# Changing an antibody against a bacterial phage tail protein

The target is a phage tail protein from bacteria: MEAREREWRDAAVTAVLWLRERHRDEQDLQRSTTLTQDQFTELLTYLQQLRDWPQSEAFPAIEQRPVAPPWIAEQTQ

The starting antibody Fv, with heavy (HC) and light (LC) chains each numbered sequentially: VH: QVQLLESGGGLVQPGRSLRLSCAASGFTVSKYYMHWVRQPPGKGLEWVSGSLLYAGGAVYADSVKGRFTISRDSAKNSLHLQMNSLRVEDTALYYCAKEPPPFPVPFTGPYLFYIWGQGTMVTVSS VL: AIRMTQSPSSLSASVGDRVTITCRASQSINDYLNWYQQKPGKAPNLLIYAADDLKSGVPSRFSGSGSGTDFTLTISSLQPEDFATYYCQQSYRLPATFGGGTKVEIK

Modelled complex:
Amino acid sequence: MEAREREWRDAAVTAVLWLRERHRDEQDLQRSTTLTQDQFTELLTYLQQLRDWPQSEAFPAIEQRPVAPPWIAEQTQ
Amino acid sequence: QVQLLESGGGLVQPGRSLRLSCAASGFTVSKYYMHWVRQPPGKGLEWVSGSLLYAGGAVYADSVKGRFTISRDSAKNSLHLQMNSLRVEDTALYYCAKEPPPFPVPFTGPYLFYIWGQGTMVTVSS
Amino acid sequence: AIRMTQSPSSLSASVGDRVTITCRASQSINDYLNWYQQKPGKAPNLLIYAADDLKSGVPSRFSGSGSGTDFTLTISSLQPEDFATYYCQQSYRLPATFGGGTKVEIK
Repeated sequence: MEAREREWRDAAVTAVLWLRERHRDEQDLQRSTTLTQDQFTELLTYLQQLRDWPQSEAFPAIEQRPVAPPWIAEQTQ
Repeated sequence: QVQLLESGGGLVQPGRSLRLSCAASGFTVSKYYMHWVRQPPGKGLEWVSGSLLYAGGAVYADSVKGRFTISRDSAKNSLHLQMNSLRVEDTALYYCAKEPPPFPVPFTGPYLFYIWGQGTMVTVSS
Repeated sequence: AIRMTQSPSSLSASVGDRVTITCRASQSINDYLNWYQQKPGKAPNLLIYAADDLKSGVPSRFSGSGSGTDFTLTISSLQPEDFATYYCQQSYRLPATFGGGTKVEIK
């Protein structure tokens, strides 16, 4: 159960890390960013929650997982 | 073991070109932010160039922009620096550097040179 | 570019001494400040990141402090292997910039 939940957490991180990389690359190239400042802050908060998930007292309860910002689905299409 | 090994340095005349290589082992180069950092003899450290991950490009210090090109070679698992129109002031020991893995290492922010190679010396002299 | 001013440029100390090195940024860099150690003929090695976080395996006699523009590296009891040059580096924005270095020499 805990090993499967770590696998879920690692996959959730992998699914969204490219958004952080895209945002950083856009900034480094001095281009307008695809995510708004608020969306980027939400993304970083979600990544921190995923990073901390295995140390949470709620771990490994699936119903207590960090929740992705709803706009992420629009990016991964 | 994560390791970086630079090669391709040498003595060249101004206006000539060199191509530096950085062989990586223990990780996949295309998955990490990678940089070139140089150190003139007896002097401090200067960031030269960084390879981007998502946008498929690179960033350069103003002093080398237009003359140097950073690139990755997935097949060889290596980072390269093509240095054209070399100048005496490009004389330095050139290091390859790797940023930390994005996860699970605590968030460290960008531009952290976590692992360094041993460097390859470039001397530009008449 | 963000200028990093490091002081002193060199110092002489004995084994067991407490050593303090300072680094000042030309503008606020929050806590995006890293410290590296470099021994002669060797590559730099990361000691401290985010102003005060030790890289895994770095001895606890090394500590960092500061935020904003003023930062300090402290070696609480200098060891023979600590005679080296130390660099600060801001990681707030490109171009990444380094301090001029502090050479710590045996007295």

All structures and outcomes here are computed predictions rather than measurements.

## Round 1

HC F103, in CDR-H3, rests against target R9 and V13. What does HC F103P do?

Prediction: The change is very harmful, and no reliable pose emerges. Proline probably cannot replace the aromatic ring's reach, and may also distort the loop. The starting design remains the parent.

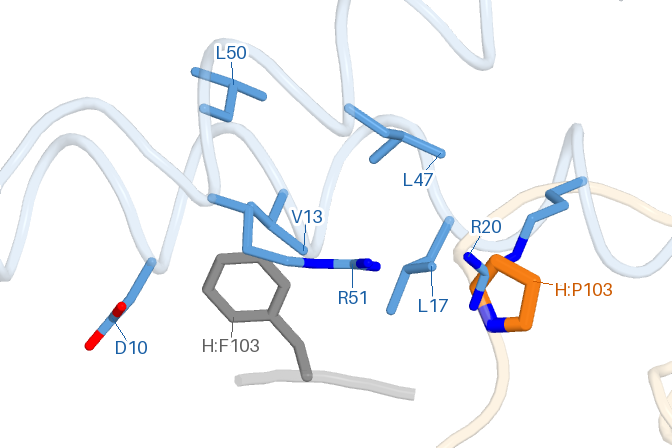
HC F103P overlaid on the parent's pose near target V13, L17 and R51, with the old side chain gray, the new one orange and target residues blue. In every panel, a dashed line is a polar contact in that particular model; a bond that most other predictions lack is treated as absent in the text.

## Round 2

In CDR-H2, HC L52 touches target D25 and L29, and HC A55 contacts target D25, partly by a backbone hydrogen bond. HC P110 lies against target R24. How does HC L52F + A55G + P110H fare?

Prediction: It ranks worse, so the parent stays. HC F52 adds target D28, but HC V59 loses that residue. HC G55 bonds to target R31 instead of D25, while HC H110 keeps target R24. The larger ring may displace its neighbor, though no change is isolated.

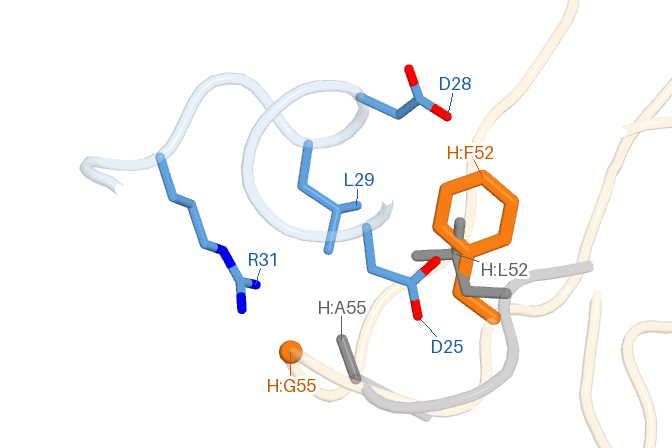
HC L52F and A55G with target D25, D28, L29 and R31.

## Round 3

HC L52 meets target D25 and L29, HC P106 grazes target R51, and HC F107 leans on that arginine. What follows from HC L52F + P106I + F107I?

Prediction: The variant is inferior by the score and is dropped. HC F52 again reaches target D28 and HC I106 takes up target R51, but HC I107 only brushes target R20. Losing the ring at HC 107 may outweigh the added contacts.

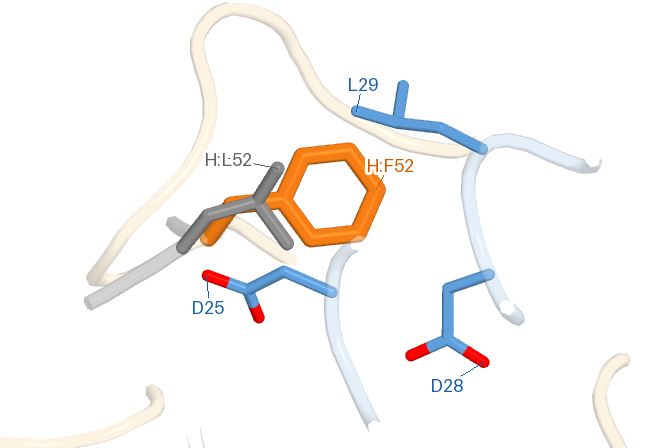
HC L52F beside target D25, D28 and L29.

## Round 4

HC P102 touches target L17, HC P110 target R24, and LC L94 target D28. What is the effect of HC P102M + HC P110D + LC L94M?

Prediction: The combination is helpful and becomes the parent. HC M102 extends over target L17, R20 and E21, with a backbone hydrogen bond to R20. HC D110 forms a salt bridge with target R24, LC M94 keeps target D28, and HC P104 now meets target R51. A longer, flexible side chain and a complementary charge are plausible causes, but their shares cannot be separated.

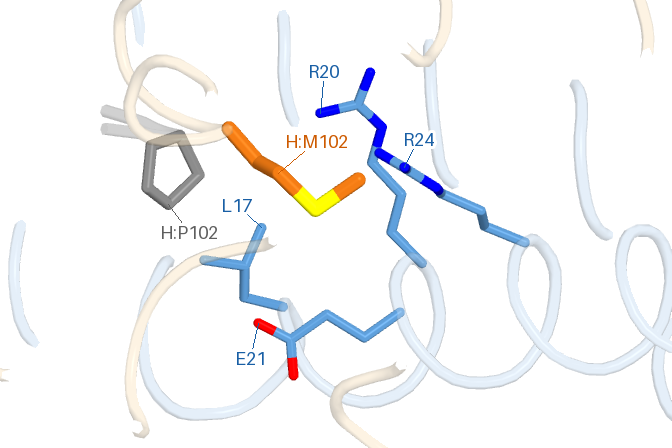
HC P102M with target L17, R20, E21 and R24.

## Round 5

HC Y54 covers target W18, E21, R22 and D25. HC F107 now sits against target L44 and Q48, and HC Y111 hydrogen-bonds to target D28. How does HC Y54S + F107E + Y111D compare?

Prediction: A much weaker binder is expected, and the parent stands. HC S54 retains only hydrogen bonds to target D25, and neither new acid holds a stable contact. The pose shifts, breaking the bridge from HC D110 to target R24, although LC D31 and Y32 find the target. Stripping out aromatic surface probably costs more than these new contacts return.

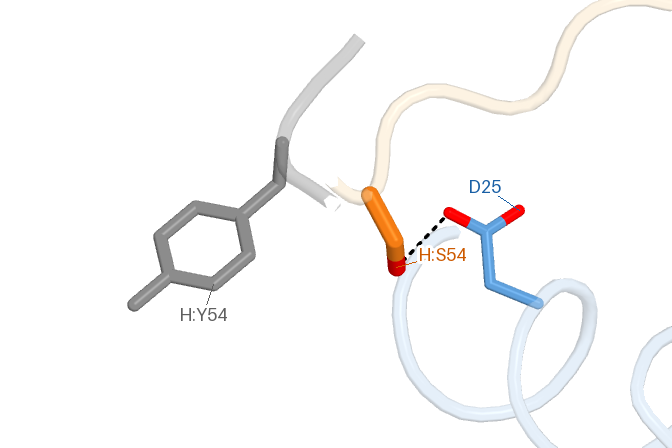
HC Y54S near target D25, with the parent overlaid on the variant's pose.

## Round 6

HC L53 touches target E21, HC M102 spans target L17, R20 and E21, and HC F103 meets target R9, V13 and R51. Where does HC L53W + M102Y + F103G rank?

Prediction: Far worse than the parent, which is kept. HC W53 gains target W18, but HC Y102 holds only target L17, and HC G103 has just a backbone bond to target R51. Lost CDR-H3 packing is a likely cause, consistent with round 1.

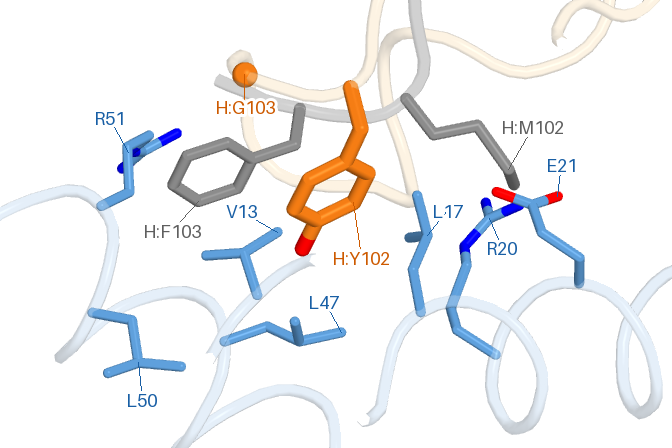
HC M102Y and F103G near target V13, L17, R20 and R51.

## Round 7

HC P104 lies against target R51. What happens with HC P104E?

Prediction: This variant is superior by the score and becomes the parent. HC E104 makes only glancing contact with target R51, so no direct salt bridge explains the gain. Instead, HC F103 gains a backbone hydrogen bond to target R51 and HC F107 settles on target V13 and L17, while HC M102 loses its packing with target R20. Removing proline may free the loop to seat its phenylalanines better.

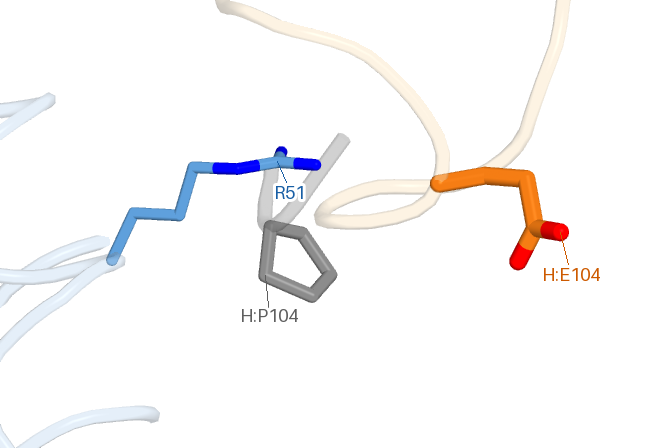
HC P104E beside target R51, with the parent overlaid on the variant's pose.

## Round 8

HC Y33, in CDR-H1, packs against target R24 and D25, and hydrogen-bonds to D25 and the backbone of E21. What does HC Y33E do?

Prediction: It is very harmful and is discarded. The pose moves, leaving HC E33 just grazing target Q48. HC Y54 loses target W18, and the salt bridge from HC E99 to target R24 breaks. Tyrosine's ring and hydroxyl appear to anchor this site, and an acid may also be repelled by target E21 and D25.

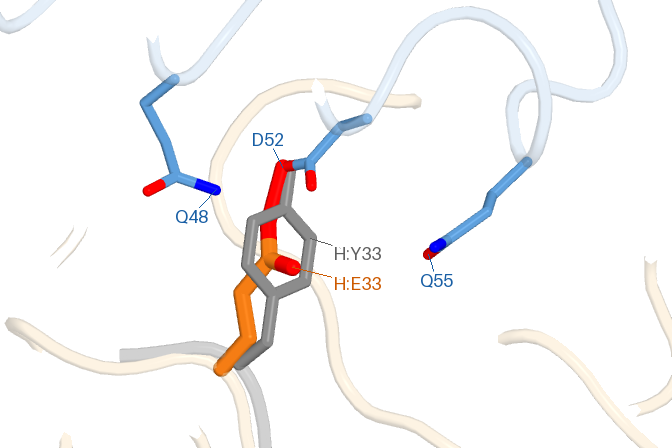
HC Y33E near target Q48, D52 and Q55, with the parent overlaid on the variant's pose.

## Round 9

HC Y33 bonds to target E21 and D25, HC Y54 covers target W18, E21 and R22, and HC V59 touches target D28. How does HC Y33R + Y54P + V59I fare?

Prediction: It ranks far worse, with no trustworthy pose, so the parent stays. Arginine might seem to suit the nearby target acids, but losing both tyrosines probably removes too much support. The individual effects are unresolved.

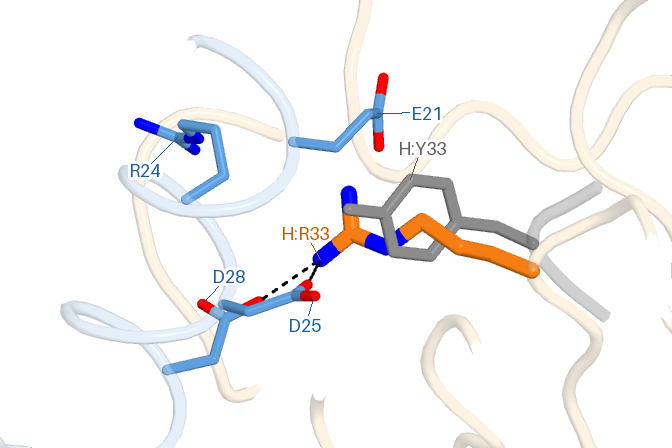
HC Y33R with target E21, R24, D25 and D28.

## Round 10

HC F103 meets target R9, V13 and R51, HC E104 skims target R51, and HC D110 now bridges target R20 and R24. What comes of HC F103P + E104P + D110P?

Prediction: The variant is expected to be a much weaker binder and is set aside. In a shifted pose, HC P103 and P104 have no lasting contact, and HC F107 leaves target L17. HC P110 touches target R24 but cannot form salt bridges. The set repeats round 1's change and undoes two adopted ones, probably costing both loop fit and charge pairing.

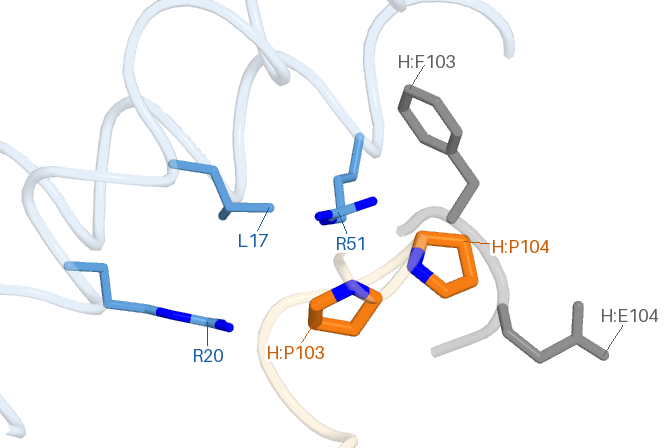
HC F103P and E104P near target L17, R20 and R51, with the parent overlaid on the variant's pose.

## Round 11

HC L53 touches target E21 and makes a backbone hydrogen bond to target D25. What is the effect of HC L53I?

Prediction: The change is harmless, ranking about level with the parent, which is retained. HC I53 preserves both interactions, presumably because it is similar in size and the hydrogen bond needs only the backbone.

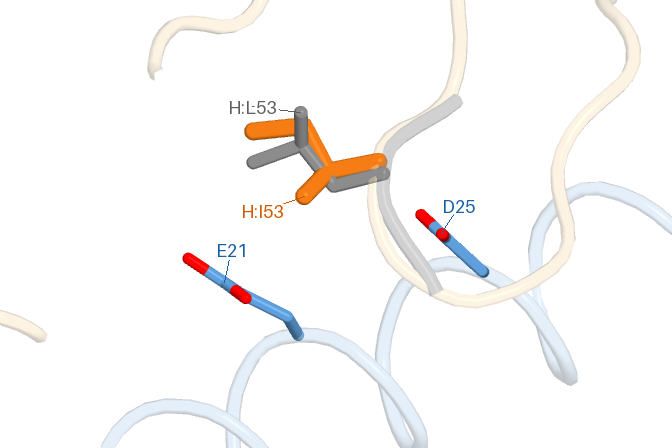
HC L53I with target E21 and D25.

## Round 12

HC Y33 and L53 both engage target E21 and D25, while HC T108 touches target L44. How does HC Y33D + L53G + T108H compare?

Prediction: It is greatly inferior by the score and yields no dependable pose, so the parent remains. Given round 8, replacing HC Y33 with an acid could be enough, though the other changes may contribute.

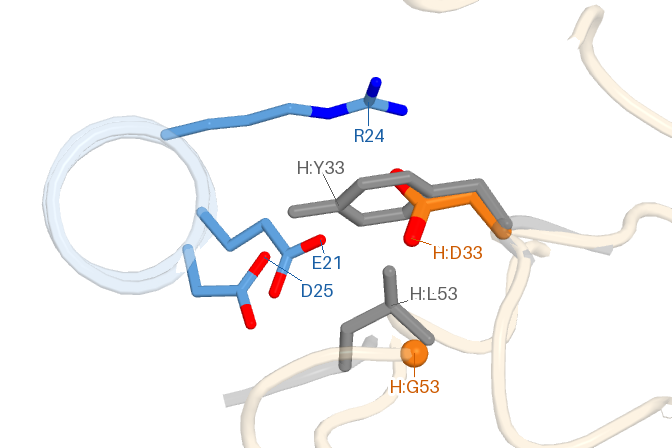
HC Y33D and L53G overlaid on the parent's pose near target E21, R24 and D25.

## Round 13

HC L52 contacts target D25 and L29, HC Y54 target W18, E21 and R22, and HC F107 target V13, L17 and L47. Where does HC L52Y + Y54R + F107T rank?

Prediction: Far worse, and the parent is unchanged. HC Y52 adds target D28, and HC R54 keeps its neighbors while forming a salt bridge with target E21. However, the pose shifts and HC T107 touches only target L44. Threonine is probably too small for the hydrophobic patch that phenylalanine covered, although it is not tested alone.

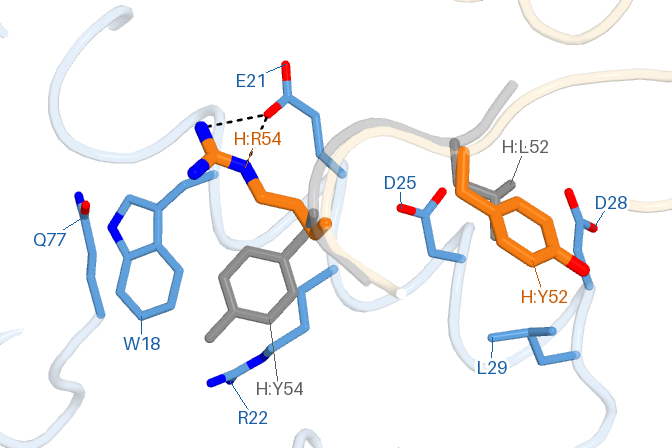
HC Y54R and L52Y with target W18, E21, R22, D25, D28 and L29.

## Round 14

HC Y33 lies against target R24 and D25, HC L53 against target E21, and HC F103 against target R9, V13 and R51. What does HC Y33R + L53R + F103W do?

Prediction: The combination is very harmful and is not kept. HC R33 forms salt bridges with target D25 and D28, but sits close to the like charge of target R24. HC R53 loses target E21, HC W103 trades packing with target R51 for D10, and HC F107 leaves target V13 and L17. Repulsion and disturbed packing may outweigh the new bridges.

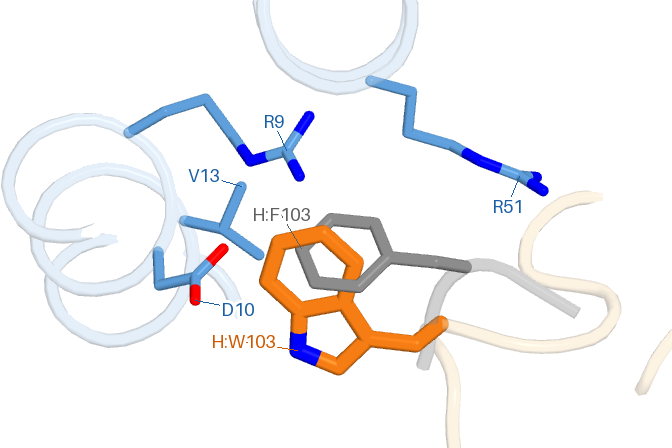
HC F103W with target R9, D10, V13 and R51.

## Round 15

HC L53 touches target E21, HC E104 brushes target R51, and HC F107 covers target V13, L17 and L47. What follows from HC L53A + E104R + F107P?

Prediction: A far weaker binder is expected, in a different pose, and the parent stays. HC A53 only grazes target Q48, HC R104 only grazes target E21, and HC P107 makes no stable contact. Losing the aromatic anchor, and placing a positive charge where target R51 was nearby, may both disfavor the parent's pose.

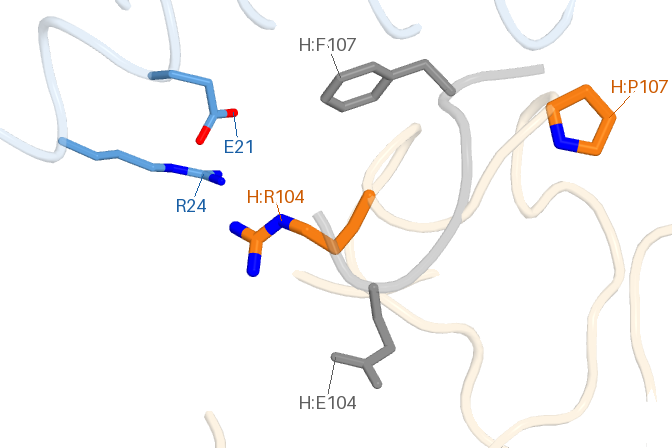
HC F107P and E104R near target E21 and R24, with the parent overlaid on the variant's pose.

## The resulting design

The best design comes from round 7 and carries HC P102M + HC P104E + HC P110D + LC L94M. It ranks far better than the start, with a confidently predicted interface.

Its sequence is: VH: QVQLLESGGGLVQPGRSLRLSCAASGFTVSKYYMHWVRQPPGKGLEWVSGSLLYAGGAVYADSVKGRFTISRDSAKNSLHLQMNSLRVEDTALYYCAKEPPMFEVPFTGDYLFYIWGQGTMVTVSS VL: AIRMTQSPSSLSASVGDRVTITCRASQSINDYLNWYQQKPGKAPNLLIYAADDLKSGVPSRFSGSGSGTDFTLTISSLQPEDFATYYCQQSYRMPATFGGGTKVEIK

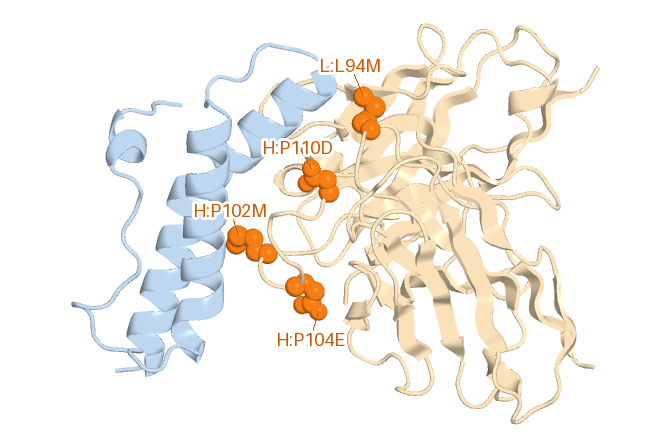
The whole final complex, with the target pale blue, the binder pale orange and side chains that differ from the start as orange spheres.

## What this target wants

Along the target's charged helical stretch from E21 to D28, the predictions favor tyrosine at HC 33, offering both packing and hydrogen bonds. HC Y54 and Y111 also appear worth keeping, though neither is changed alone. The backbone of HC 53 to 55 holds target D25, and HC 53 accepts leucine or isoleucine. Acids at HC 99 and 110 complement target R24, with HC D110 also reaching target R20.

Around target V13, L17 and L47, the predictions favor phenylalanines at HC 103 and 107, with glutamate rather than proline at HC 104. The methionines at HC 102 and LC 94 end up against target V13 and D28 respectively, but their separate value is unknown.

The clearest things to avoid are proline at HC 103 and glutamate at HC 33. Other charges at HC 33, aromatics at HC 52 and nonaromatic residues at HC 107 also rank worse, though only in combinations. New salt bridges do not rescue the variants here that give up aromatic anchors.